The starting design is a 125-residue nanobody set against a fructan hydrolase, or possibly one domain of that enzyme. All structures and binding effects described here come from computation rather than experiment.

Target sequence: MYVARDKDGDLYLYKEQSVKNDNWESWQSGSDNPHDYLKLDPSLLPEVKWEDEGPTEVELVKKEKV

Starting nanobody: DVQLVESGGGLVNPGGSLRLSCAASGRTSSTPVMGWFRQAPGKEREFVVAIKRSGVTLDAVSLEGRFTISRDNAKNTVYLQINSLRPEDTAVYYCASSDDSHLNFGNIEGSFDYWGQGTLVTVSS

Computed backbone of the complex, before any changes:
């Protein structure tokens, strides 16, 4: 899974590796499935920047239930 | 919510030009993205152009630059200039808006939240 931040500061999670589109100022996965990306809280992962050369790879980790 | 009202449709001759307008209401600030789609008789609705509040635009490659979008953020209004009109441009033209500036290029139509009722453009043969 990958995360990337658009130029306006919005943050997205992708199943596939996204590619920066400078013309629309957003990251695009090229998927036609509307469920292949998810908008995240933009305050998450402040180290992820529009200026990055590629998306940041991430993984979901299940925590033990208490 | 946003309400969208298109105007400016009508009958035009081939080679002519037409300017469509779309006014957005129900919001005190301009919408992040506005755009135009069209649906010809018996065909699926297709993306034409979109514009961000900032003025950044996205055009459908197949339309060869004959369609120009502009917006007036103070009036929450978007315009579509259609030049060199052809019979195949005959369609209902829909204004749409998105609260999210991202737009998924894999499904541009699915990224739009609000839709107008459409305005008919007929190009005579």

Residues are numbered sequentially along each chain, without an antibody numbering scheme. The nanobody surrounds the target's Trp24 with Val33 from CDR1, Lys52, Val56 and Leu58 from CDR2, and Leu103 and Phe105 from CDR3. The rest of the contact comes from CDR3. Its Asp100, Ser101 and His102 hydrogen-bond to the target's Tyr12, Asp8 and Asp6, respectively, and its main chain bonds to the target's Trp24 and Gln28, among others.

Each design mutates the best one so far, called the reference, and is compared with it. Mutations always belong to the nanobody.

N104D+F105P, in CDR3, is predicted to be far worse than the reference. Asn104 rests against the target's Tyr37, while Phe105 lies against its Asn21, Trp24 and Gln28 and makes a backbone hydrogen bond to Gln28. The mutant has no reliable pose to inspect. Proline lacks both an aromatic ring and a backbone NH, which could be costly, but the two mutations cannot be separated.

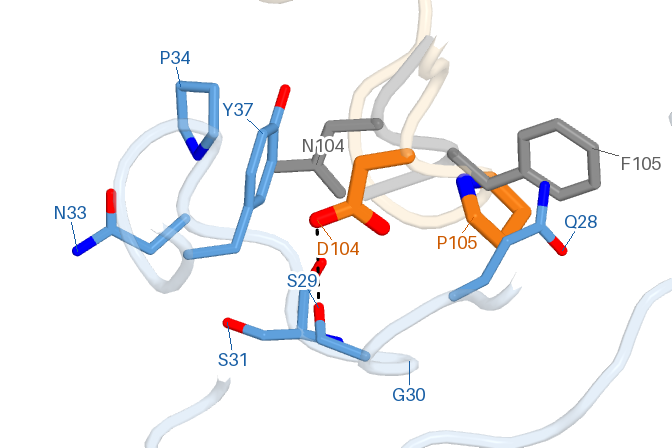
N104D+F105P near the target's Gln28, Ser29 and Tyr37, with old side chains in gray, new ones in orange and target residues in blue. Here and below, any dashes link polar atoms that lie close in one sampled model; the text goes by what most predictions agree on, which may be fewer bonds.

With G106R, predicted affinity is about unchanged. Gly106 in CDR3 only grazes the target's Ser31 and Asp32, and arginine packs against both. It forms no salt bridge with the aspartate, and the added contact brings no clear benefit.

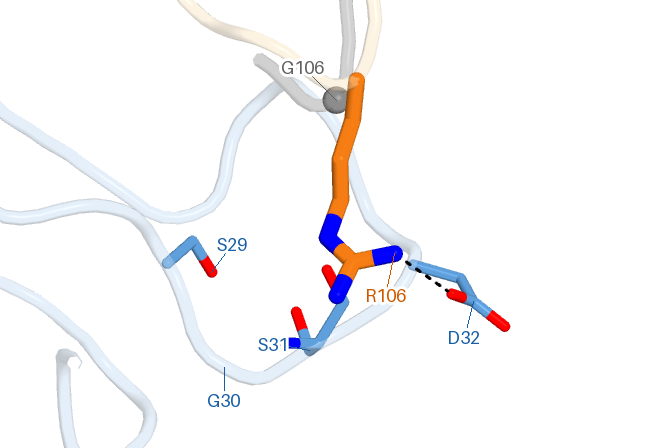
G106R beside the target's Gly30, Ser31 and Asp32.

The T57S mutant preserves modelled binding. Threonine and serine at this CDR2 position both just brush the target's Trp24, so the lost methyl group seems to contribute little.

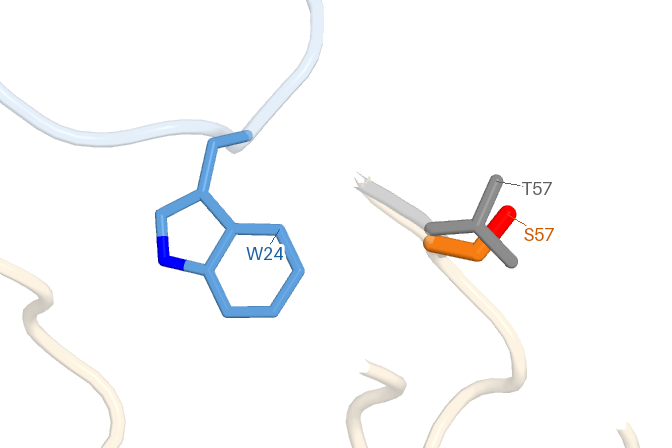
T57S and the target's Trp24.

Judged against the reference, T57L+G106R has a looser predicted hold. Leu57 grazes the target's Asn23 instead of Trp24, and Arg106 packs against its Gly30 and Asp32, bonding to the Gly30 backbone. Other contacts appear, including nanobody Val56 with target Glu25, but the nanobody's Val33, Lys52 and Val56 all stop packing on Trp24. G106R alone is neutral, so leucine, by itself or with the arginine, probably unsettles the group around that tryptophan.

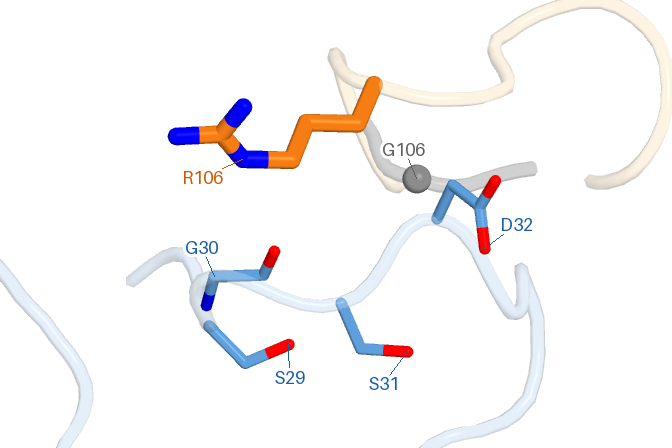
The G106R mutation of this pair, with the target's Gly30, Ser31 and Asp32.

L58K+F105W comes out far worse in the prediction, and no dependable pose emerges. Leu58 in CDR2 and Phe105 in CDR3 both lie against the target's Trp24. A charge at one position and a larger ring at the other could each disturb that nonpolar fit.

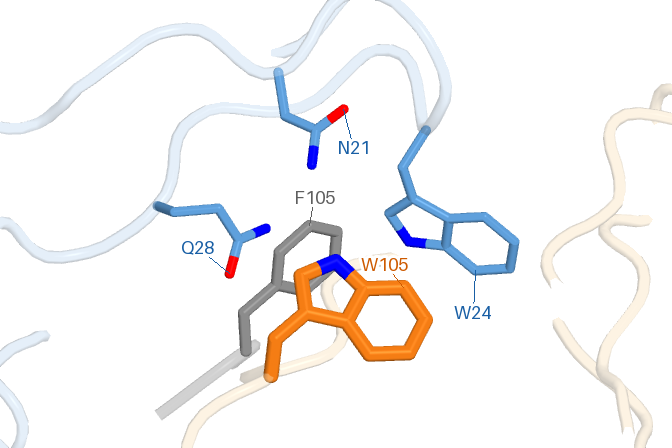
F105W with the target's Asn21, Trp24 and Gln28.

The computed affinity of V56I+D99E is maintained. Isoleucine keeps valine's contact with the target's Trp24 and also reaches Glu25, suggesting that CDR2 has room here for a little more bulk. Position 99 in CDR3 makes no lasting contact as either acid.

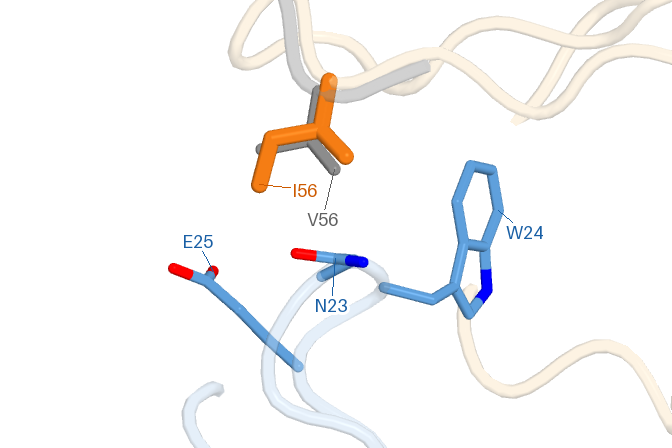
V56I beside the target's Asn23, Trp24 and Glu25.

N104E enhances predicted binding. Like asparagine, glutamate packs against the target's Tyr37, but it also reaches Ser29 and hydrogen-bonds to both its side chain and its backbone. The longer arm and its carboxylate, a good hydrogen-bond acceptor, probably explain the gain. This outweighs the loss of nanobody His102's packing on target Tyr14 and its backbone bond to Gln28. N104E becomes the reference.

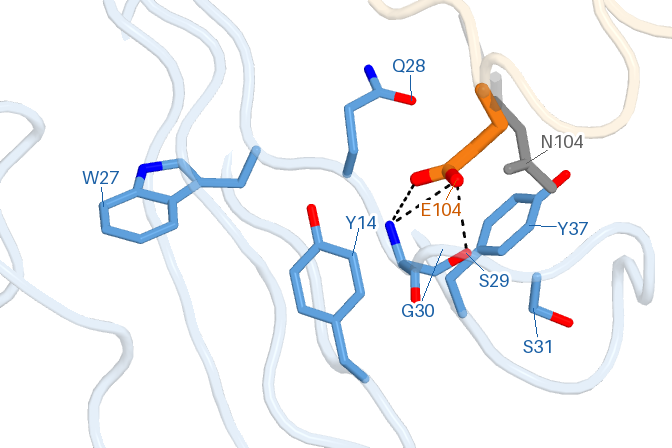
N104E among the target's Gln28, Ser29 and Tyr37.

Relative to this reference, A50W has a far looser predicted hold. Ala50 in CDR2 is only just in contact with the target's Trp24, and the mutant yields no trustworthy pose. A slight contact need not mean spare room: a bulky indole may crowd the target or the nanobody's own neighboring side chains.

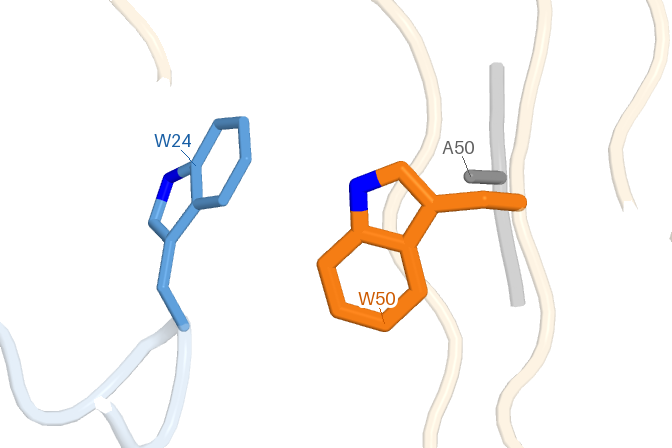
A50W and the target's Trp24.

D100P is computed to be worse than the reference. Asp100 in CDR3 sits close to the target's Asp10, a potentially repulsive pairing, but it also hydrogen-bonds to Tyr12. Proline removes the like charge and the bond together, leaving only a glancing contact with Tyr12. The lost bond, or the constraint on the loop, apparently costs more than any relief is worth.

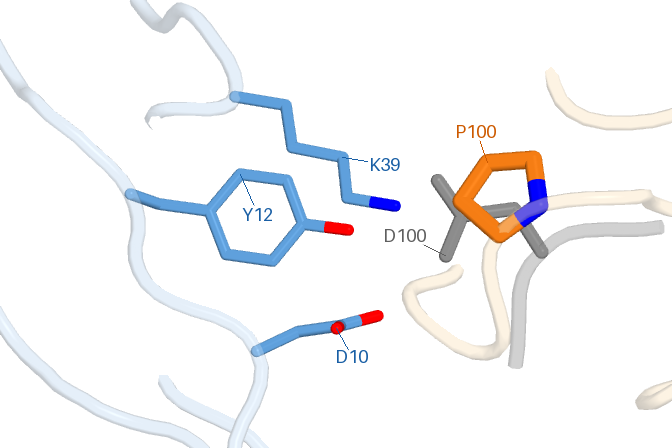
D100P with the target's Asp10, Tyr12 and Lys39.

With F105K, predicted affinity decreases. Lysine keeps the backbone bond to the target's Gln28 and still meets Trp24, but loses the ring's packing against Asn21 and Gln28. The nanobody's Val33, Lys52 and Val56 also come away from Trp24, and new contacts, such as its Ile108 with that tryptophan, do not compensate. Phenylalanine's flat nonpolar face seems to help organize this part of the interface.

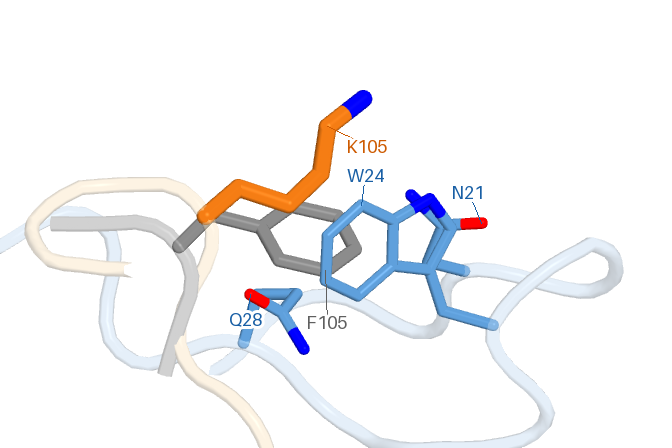
F105K with the target's Asn21, Trp24 and Gln28.

The L58P mutant leaves modelled binding much as it was. Proline, also nonpolar, takes over leucine's packing on the target's Trp24. The nanobody's Glu104 and Asn107 pick up target Gln28 and Asp32, respectively, while its Phe105 loses Asn21. The exchange appears even, and Leu58 stays.

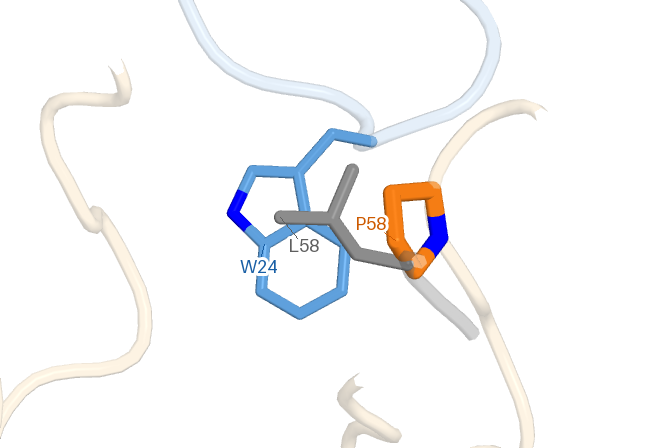
L58P and the target's Trp24.

Against the reference, P32K+S101N has a firmer predicted hold. The nanobody's position 32, in CDR1, has no persistent target contact before or after. Asn101 in CDR3 repeats serine's hydrogen bond to the target's Asp8 and its backbone bond to Trp24, so the contacts do not explain the gain. Better bond geometry or a positive charge near an acidic target might help, but neither mutation is tested alone. Both join N104E in the reference.

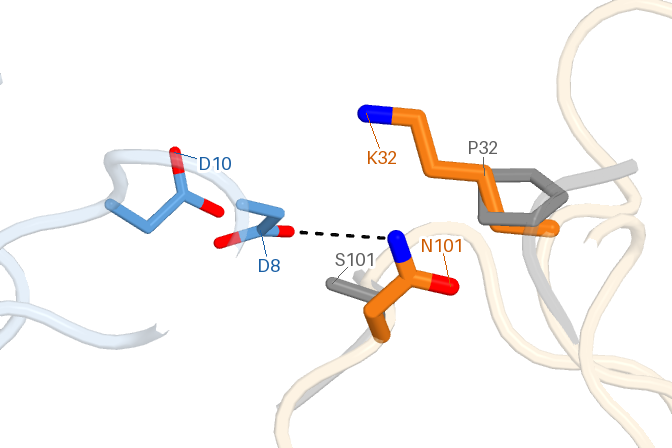
P32K+S101N, with the target's Asp8 and Asp10.

H102F+L103I, in CDR3, is predicted to be far worse. His102 hydrogen-bonds to the target's Asp6 and to the backbone of Trp27 while resting on Tyr12. Phenylalanine packs against Tyr12 and Tyr37 but has no ring nitrogens to make those bonds. Ile103 keeps leucine's contacts with the target's Trp24 and Gln28, yet nanobody Glu104 loses its bonds to Ser29. The missing histidine is the likelier cause, although branching at position 103 may also shift the loop.

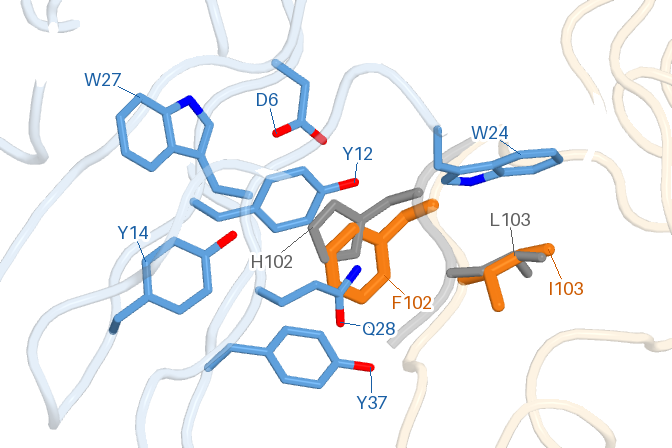
H102F+L103I among the target's Asp6, Tyr12, Trp24, Trp27 and Tyr37.

The computed affinity of G106S decreases. Where glycine hardly makes contact, serine packs against the target's Ser31 and Asp32 and hydrogen-bonds to the Ser31 backbone. These contacts do not account for the decline, and they show that an added hydrogen bond need not improve a design.

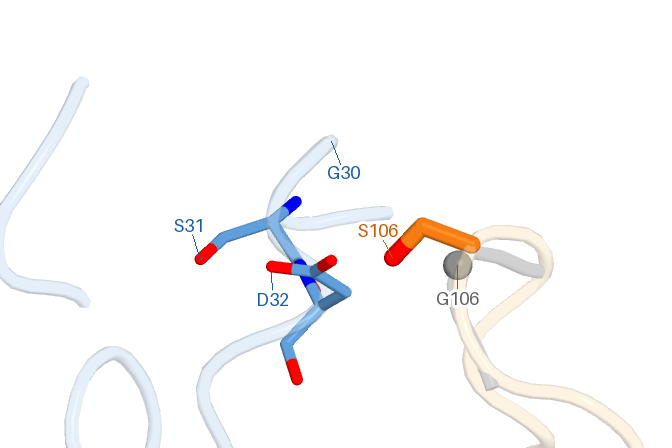
G106S beside the target's Gly30, Ser31 and Asp32.

A50G+H102W greatly diminishes predicted binding and leaves no credible pose. Glycine removes the methyl group next to the target's Trp24 and may loosen CDR2. Tryptophan may be too large to reproduce His102's bonds to the target's Asp6 and Trp27. Either change could be responsible.

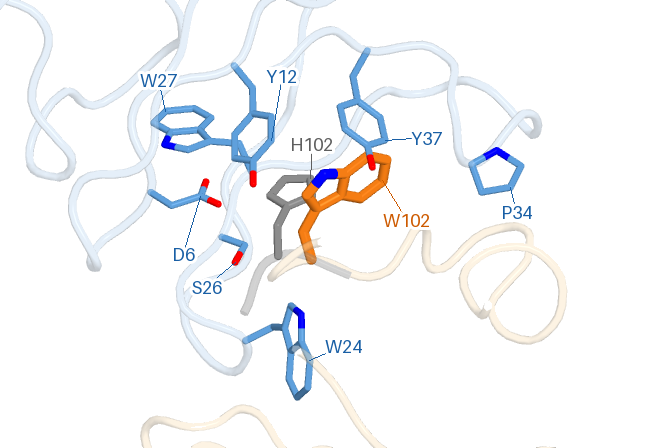
H102W among the target's Asp6, Tyr12, Trp27 and Tyr37.

Compared with the reference, A50E+T57V has a far looser predicted hold. Both original CDR2 residues only skim the target's Trp24, and the mutant cannot be placed with confidence. Valine is close to threonine in shape, so suspicion falls on a charge introduced beside the tryptophan, though neither mutation is isolated.

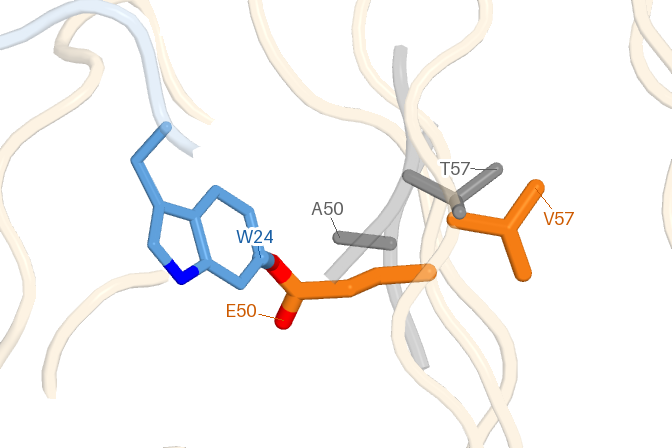
A50E+T57V and the target's Trp24.

K52R+G106L is predicted to be better than the reference. Arg52 in CDR2 retains lysine's packing on the target's Trp24 and its hydrogen bond to that residue's backbone. Leu106 turns glycine's faint contact into packing along the target's Gly30, Ser31 and Asp32. A nonpolar side chain may suit this loop better than serine or arginine, or the broad guanidinium of Arg52 may sit better against the tryptophan. The credit cannot be divided, and both mutations are carried forward.

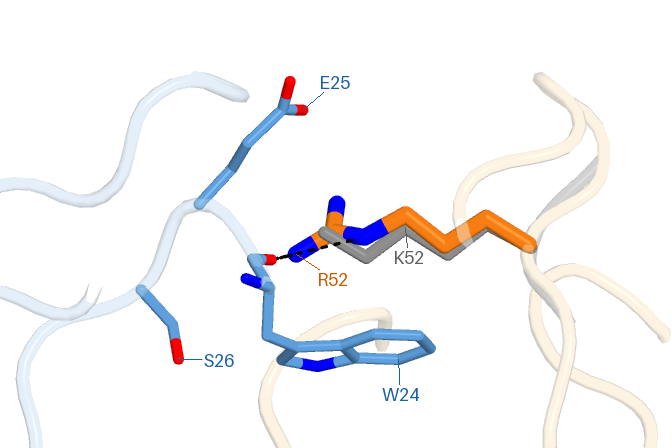
K52R with the target's Trp24, Glu25 and Ser26.

That design, P32K+K52R+S101N+N104E+G106L, is the best overall. It is predicted to bind far better than the starting nanobody, with a confidently modelled interface in which its Asp100 also forms a salt bridge to the target's Lys39.

Final nanobody: DVQLVESGGGLVNPGGSLRLSCAASGRTSSTKVMGWFRQAPGKEREFVVAIRRSGVTLDAVSLEGRFTISRDNAKNTVYLQINSLRPEDTAVYYCASSDDNHLEFLNIEGSFDYWGQGTLVTVSS

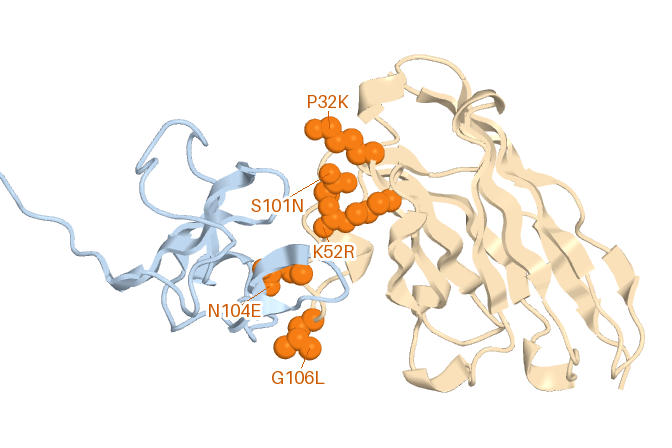
The whole final complex, with the target in pale blue, the nanobody in pale orange and side chains that differ from the start as orange spheres.

The predictions favor a binder that keeps the target's Trp24 enclosed. In the nanobody, that means nonpolar side chains at 33, 56, 58 and 103, phenylalanine at 105, and a long basic residue at 52 that reaches the tryptophan's backbone. Modest changes at 56, 57 and 58 are tolerated, whereas every design that replaces Ala50, His102 or Phe105 fares worse, though often with a second mutation present.

Along CDR3, the predictions favor well-placed polar groups: Asp100 for the target's Tyr12 and Lys39, asparagine or serine at 101 for Asp8, His102 for Asp6, and Glu104 for Ser29, the only gain traced to a single mutation. Leu106 along the target's Gly30 to Asp32 loop is favored as tested with Arg52, and Lys32 in CDR1 as tested with Asn101. The changes to avoid are bulk or charge at 50, proline at 100, lysine at 105, serine at 106, and any that buy peripheral contacts at the expense of packing around the target's Trp24.